Designing a minibinder against a ribonuclease P protein

How can a small protein cover an oily surface that is surrounded by charge? That is the problem posed by the ribonuclease P protein component from Bacteroidota, where nonpolar side chains lie among many arginines and lysines. Nothing here has been measured: every structure and outcome is a computer prediction.

Target sequence: MRTNFRKYERLCSKKYIENLFKKGESFVVYPLRIYLTTAHPVAYTGVQVVFAVPQRNFRKATQRNLLRRRLRESYRNNKQIISNLLYSTHFTIHIGFLYIAKEIENYSSIEEAMIKSLQLIAEKYKNSPIEEK

Starting binder: QEFSAEFANSPNGRAMLEFLAAMLENYLEDFENGDLSEEEREDILEDFEDMLEIFRQFREAEAAAQ

Co-folded model of the target and the binder:
């Protein structure tokens, strides 16, 4: 079951950071800010995501862990919205979800924002967003 | 150097640090919960090392502008 995930995750992590902020774009669907970039496929394609909850807004790790789990679960339950991107062989999408609210929002509010965010992402990449190289 | 001093002192540079911190925090939580295979632990430790290097490069770029 698990082979080469370690290698892909390591390379993706470094390239993820560089691409997300050097070449990416962002938009807001409160309580989230979403960062997006595309990458040329190497040996792994599809979508990779990360969820961040700022320490400056939530000092306790238990608060941040709660919010990250809600973000992760809302994504897992709704990622089929971008199913055409999940199994792409032509590019990889990196998505960063930053929680920007100052309060702990309930799951349904977070999920509503996640769904809308994924719909916007699906619309953005509906027409071959990366040219072949 | 991979990060310019201008980027390191920008709002996007600060957001990058938030994601780095979040990824490291996720890794620490995974370690503490004991859900990881030995291979998964090794993978996370290598990612942790890579992220610390990025953080160091970021701080050096930030300091160069001071």

The binder has 66 residues in three helices. Its second helix lies across the site, with F19 nestled among the target's F21, Y35, V50, A52, G96, F97 and L98. Each candidate mutates the reference, meaning the best design so far, and is compared with it. Mutations always refer to the binder.

What happens with F3S, E29K and E40L? Result: predicted binding is weaker, and no reliable complex emerges. Of the original residues, only E29 has steady contacts, touching the target's N65 and forming a salt bridge with its R69. Lysine may be repelled there, though the other mutations could contribute.

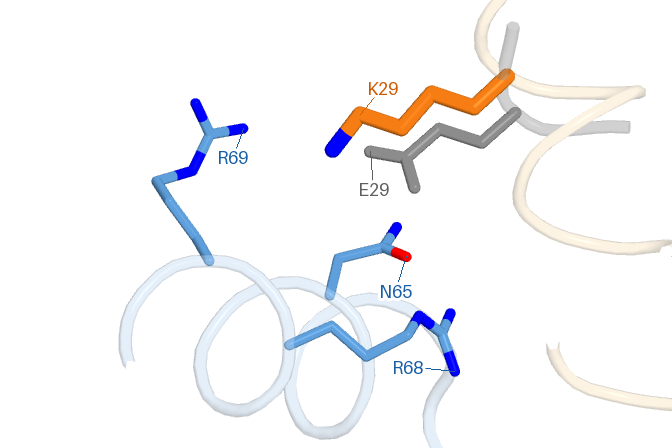
E29K is shown with target N65, R68 and R69; in close-ups the old side chain is gray, the new one orange and target residues blue. Dashes in these pictures mark polar contacts in a single prediction; only those that persist from model to model count as bonds in the text.

How does the binder respond to F3A, E18I and F19L? Result: the set is predicted to be deleterious, leaving the binder's placement uncertain. Isoleucine cannot keep E18's salt bridge to target R56, and leucine probably fills the nonpolar patch less fully than the ring of F19.

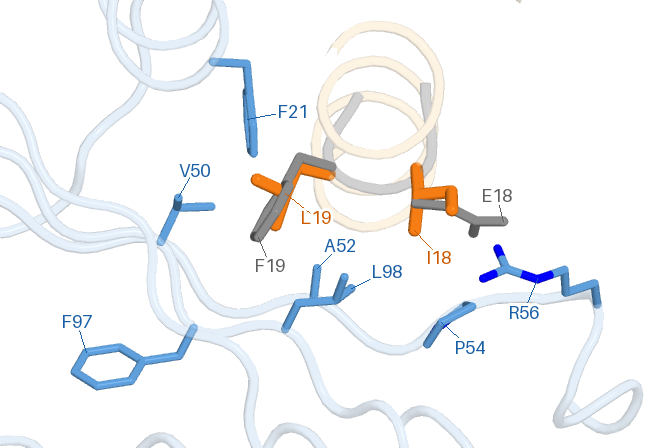
F19L and E18I are shown with target F21, V50, A52, P54, R56, F97 and L98.

What about A22S, Y27F and D30E? Result: predicted binding is improved, and this candidate becomes the reference. Serine keeps alanine's contact with target A52 and adds a hydrogen bond to the backbone of V53. The longer E30 reaches target R6 and R10, forming salt bridges that aspartate did not. Position 27 stays out of contact, and binder L20 loses target I17. Either polar addition could explain the gain.

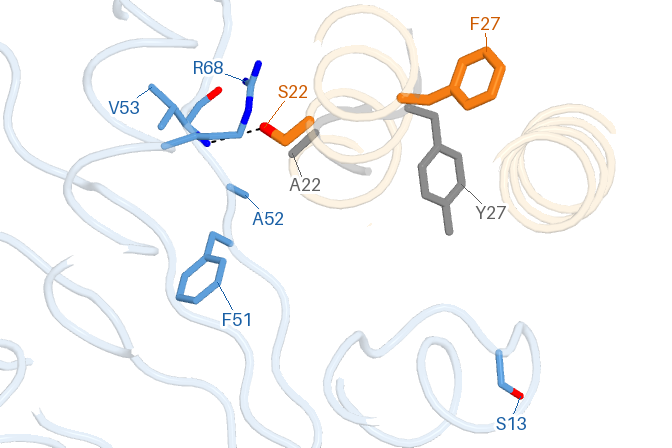
A22S and Y27F are shown near target F51, A52, V53 and R68.

Suppose S22A is paired with Q57M? Result: the pair is expected to hurt greatly, and the model cannot settle on a binding mode. Alanine gives up the hydrogen bond to target V53. Yet the starting binder docks with alanine here, so replacing Q57, which only grazes target K14, may also matter.

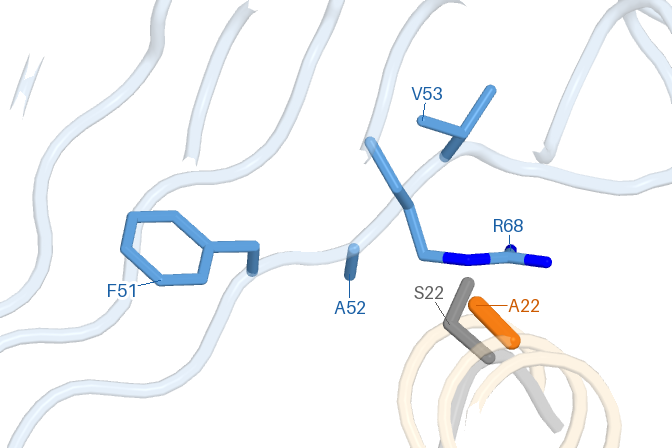
S22A is shown with target F51, A52, V53 and R68.

What follows from M16Q, A21E and E40D? Result: predicted binding is reduced. M16 lies against target I17, E18 and F21; glutamine keeps only I17 and F21, and binder F3 loses target K22. Positions 21 and 40 make little or no contact before or after, so a polar amide on a largely oily surface is the likeliest cause.

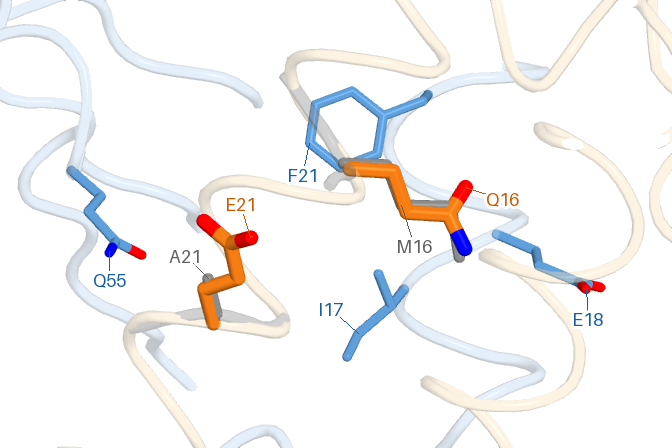
M16Q and A21E are shown with target I17, E18, F21 and Q55.

How do F7S and E25K fare? Result: they are predicted to destabilize the complex severely, with no dependable docking. Serine removes a ring that rests on target F21 and K22. Lysine puts positive charge where E25 pairs with target R64 and R68. Either could be costly.

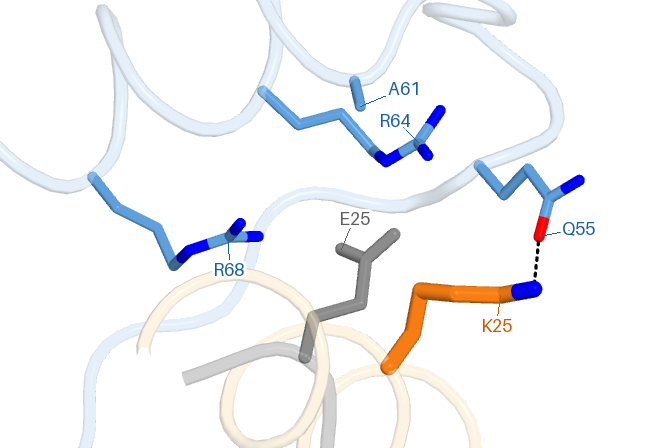
E25K is shown with target Q55, A61, R64 and R68.

What is the effect of D35T and I54V? Result: predicted binding is essentially unchanged, and the reference stays. Loop position 35 has no lasting contact in either form, and valine still touches target K14 as isoleucine does.

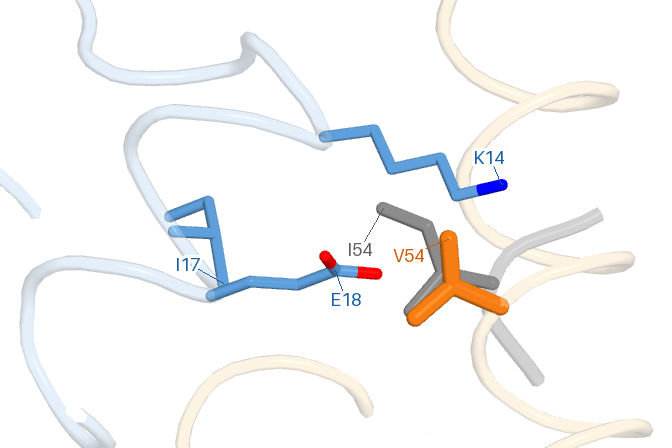
I54V is shown with target K14, I17 and E18.

And E2I with E29M? Result: this pair is predicted to be neutral and is not kept. Position 2 trades a backbone hydrogen bond to target K22 for glancing contacts. M29 still touches target N65 but cannot pair with R69, which suggests that this salt bridge is dispensable.

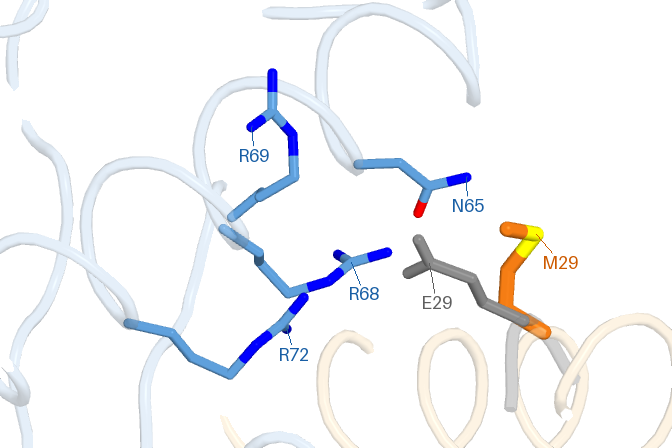
E29M is shown with target N65, R68, R69 and R72.

What if E25W accompanies E29K? Result: weaker binding is predicted. Tryptophan meets target A61 but forfeits the salt bridges to R64 and R68, while K29 loses R69 and only brushes N65. A nonpolar contact seems a poor exchange for acidic groups on this arginine-rich helix.

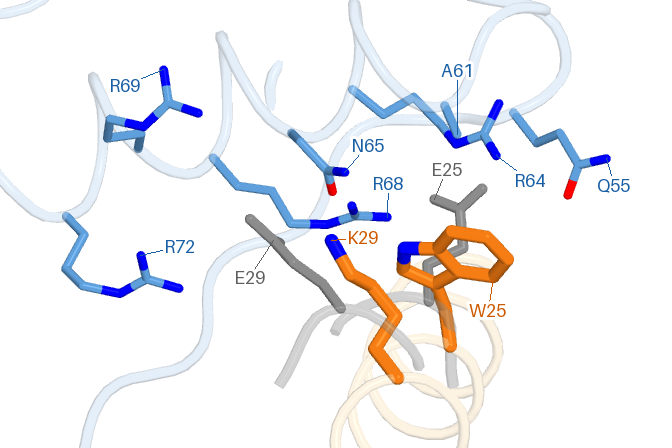
E25W and E29K are shown with target A61, R64, N65, R68 and R69.

Where do M16K, E18Q and E29A lead? Result: predicted binding is much weaker, with no trustworthy arrangement of the chains. The mutations remove the acids that pair with target R56 and R69, and place a charge where methionine covers target I17 and F21. Their separate costs are unknown.

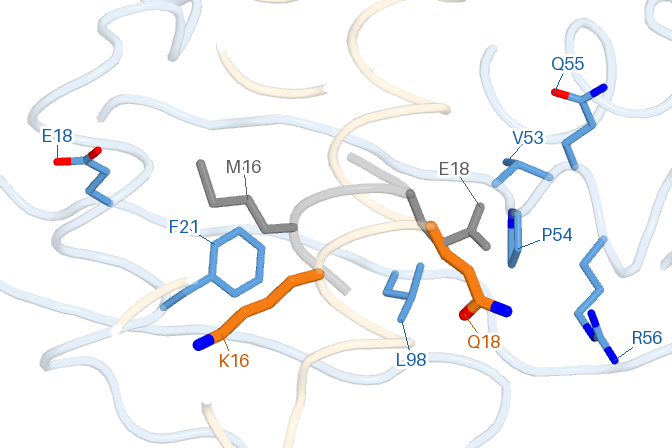
M16K and E18Q are shown with target E18, F21, P54 and R56.

What do M23R, E29L and E40M do? Result: they are expected to hurt badly, and the binder finds no convincing position. M23 sits against target C12, I17 and V50, a nonpolar recess that probably suits arginine poorly. The earlier tolerance of methionine at 29, and the lack of contacts at 40, point toward position 23 without proving it.

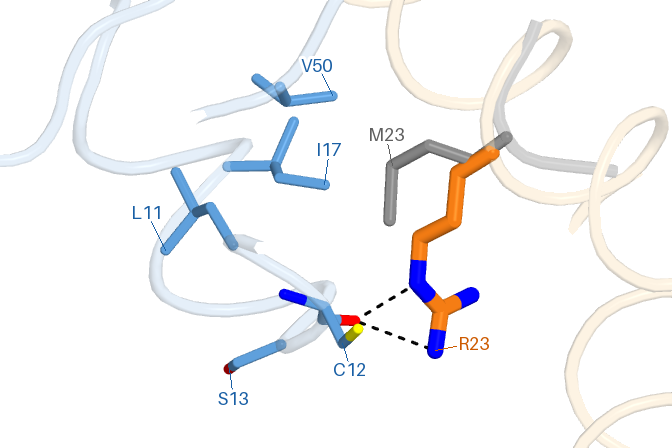
M23R is shown with target L11, C12, I17 and V50.

How about D43Y and D47M, on the third helix? Result: the combination is predicted to be deleterious. Both new side chains lean on target R10, but D47's salt bridge to it is gone. Positions 47 and 23 also lose target C12, although L20 regains I17. Charge pairing may serve this basic loop better than bulk.

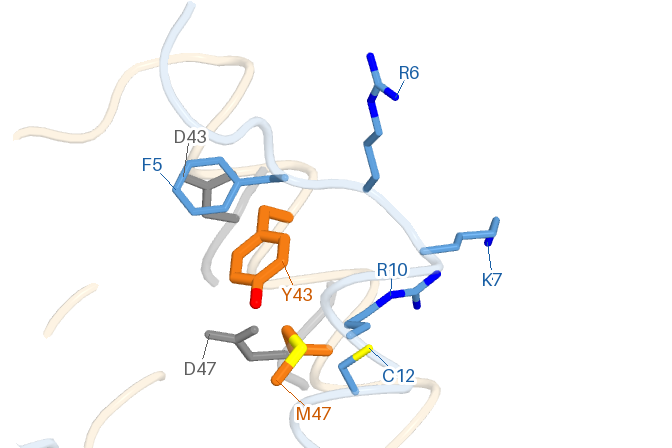
D43Y and D47M are shown with target R6, K7, R10 and C12.

What comes of F7H, N12H and E30K? Result: predicted binding drops sharply, and the modelled complex is unreliable. F7's contacts with target F21 and K22 and N12's hydrogen bond to the F21 backbone are both at stake. K30 also reverses a charge facing target R6 and R10. No single cause can be picked out.

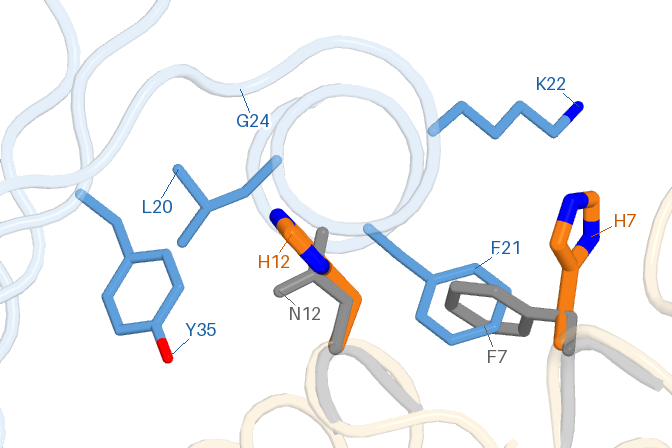
N12H and F7H are shown with target F21, K22 and Y35.

What changes with F3Y and L45Q? Result: the pair is predicted to be beneficial and is carried into the reference. Tyrosine preserves the ring's contacts with target E18 and K22, and its hydroxyl adds a hydrogen bond to that glutamate. Position 45 has no steady target contact either way, so the new bond is the more evident explanation.

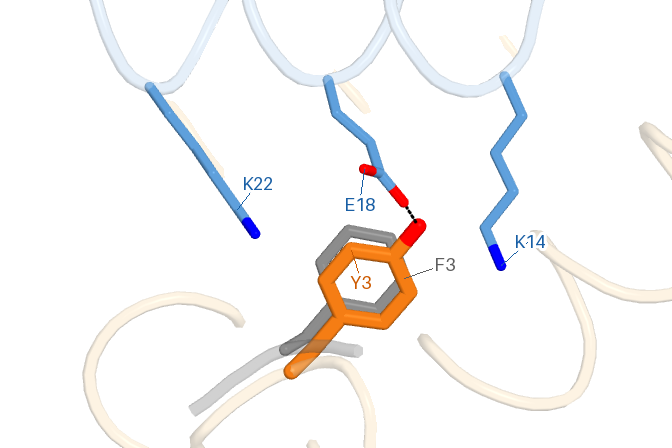
F3Y is shown with target K14, E18 and K22.

What happens when E2R joins A21E? Result: predicted binding is much stronger, making this the new reference. E2 pairs with target K14 but sits close to the like charge of target E18; arginine turns that apparent repulsion into a salt bridge. E21 only skims target Q55. Elsewhere, S22 gains a hydrogen bond to target R68, and D50 and M51 reach target K14, while D47 loses its bridge to R10. The charge reversal plausibly leads the gain, but is not tested alone.

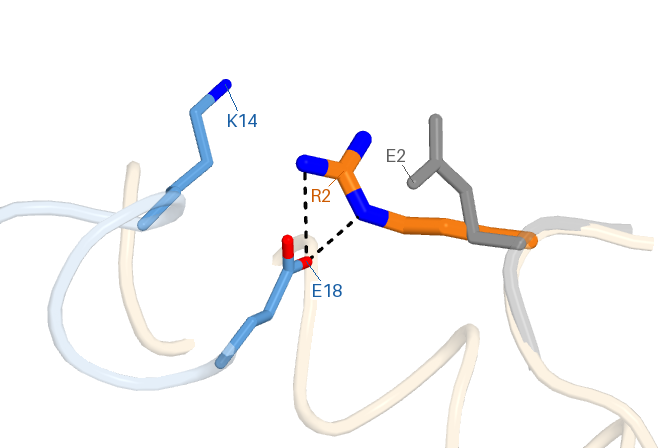
E2R is shown with target K14 and E18.

How do M23Q and D47W compare? Result: they are predicted to destabilize the complex greatly. Q23 and W47 form hydrogen bonds to the target backbone at L11 and C12, respectively. However, position 23 loses target C12 and I17, position 47 loses its salt bridge to target K7, and S22 lets go of R68. Even with D43 now pairing with K7, the new polar bonds apparently cannot repay these losses.

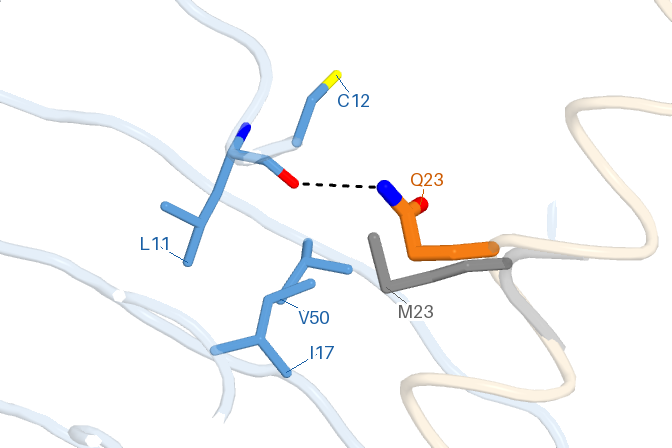
M23Q is shown with target L11, C12, I17 and V50.

What if M16F and F19M swap two side chains? Result: predicted binding is reduced. F16 touches the same target residues as methionine, but M19 no longer reaches target Y35, F51, F97 or L98, and several neighboring contacts fade. As with leucine, the patch appears to miss the broad ring at 19.

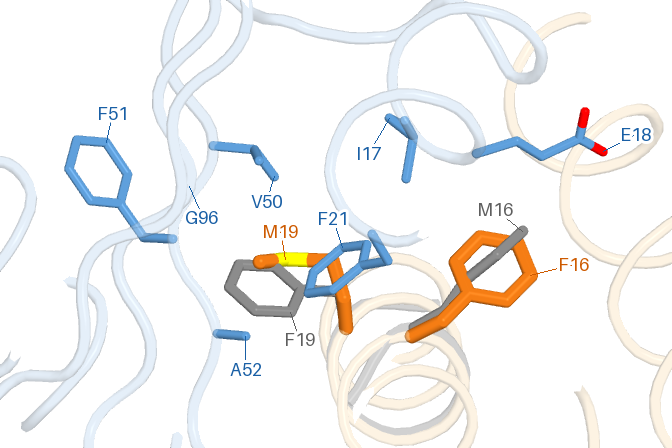
F19M and M16F are shown with target I17, F21, V50, F51, A52 and G96.

What is the outcome of E21Q, S22N and I44L? Result: these mutations are expected to hurt. N22 keeps serine's hydrogen bonds to target V53 and R68, Q21 settles against target Q55, and position 44 remains marginal. Some contacts appear elsewhere, while E25, E29 and D47 lose contacts with target R68, N65 and C12, respectively. The larger asparagine may shift the helix, but the contacts give no clear explanation.

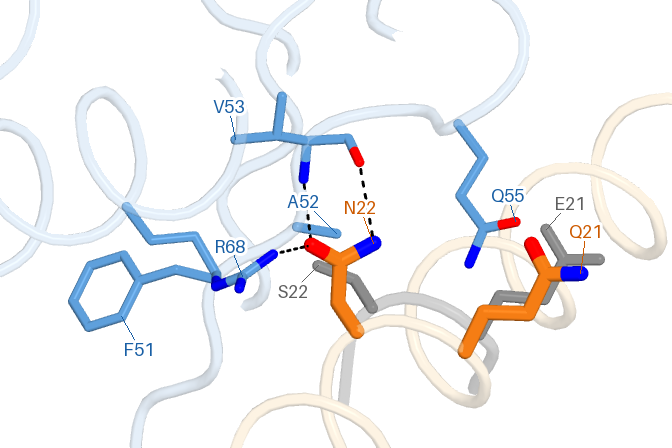
S22N and E21Q are shown with target A52, V53, Q55 and R68.

The best design overall is the reference reached with E2R and A21E, which also carries F3Y, A22S, Y27F, D30E and L45Q. Its interface is modelled with confidence, and its predicted binding is far stronger than that of the starting binder.

Final binder: QRYSAEFANSPNGRAMLEFLESMLENFLEEFENGDLSEEEREDIQEDFEDMLEIFRQFREAEAAAQ

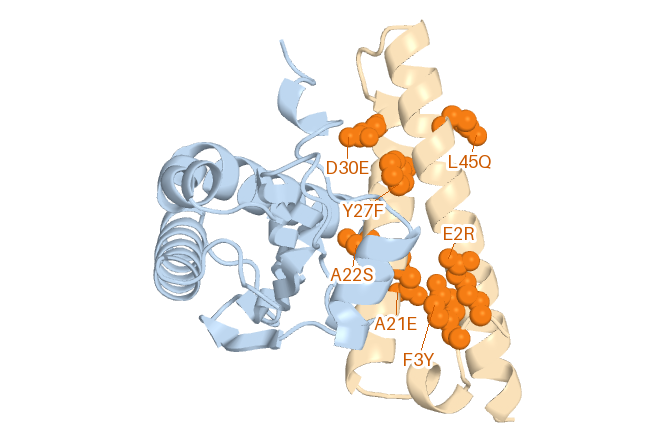
The whole final complex is shown with the target pale blue, the binder pale orange and side chains that differ from the start as orange spheres.

So what does this target want? Since mutations come in groups, each preference is an inference. The predictions favor a nonpolar center: phenylalanine at binder position 19 over the target's strands, methionines at 16 and 23 around target I17, and F7 against target F21. Beside it, they favor a small hydrogen-bonding serine at 22.

Around that center, the predictions favor matched charges: binder E18 for target R56, E25 for R64 and R68, E30 for R10 and D47 for K7. The target's own E18 is the acidic exception, suited to arginine at binder position 2 and tyrosine at 3. Positions 29 and 54 appear to tolerate methionine and valine, respectively. What the predictions disfavor is lysine facing the target's arginines, polar or charged side chains at 16 and 23, and giving up the ring at 19.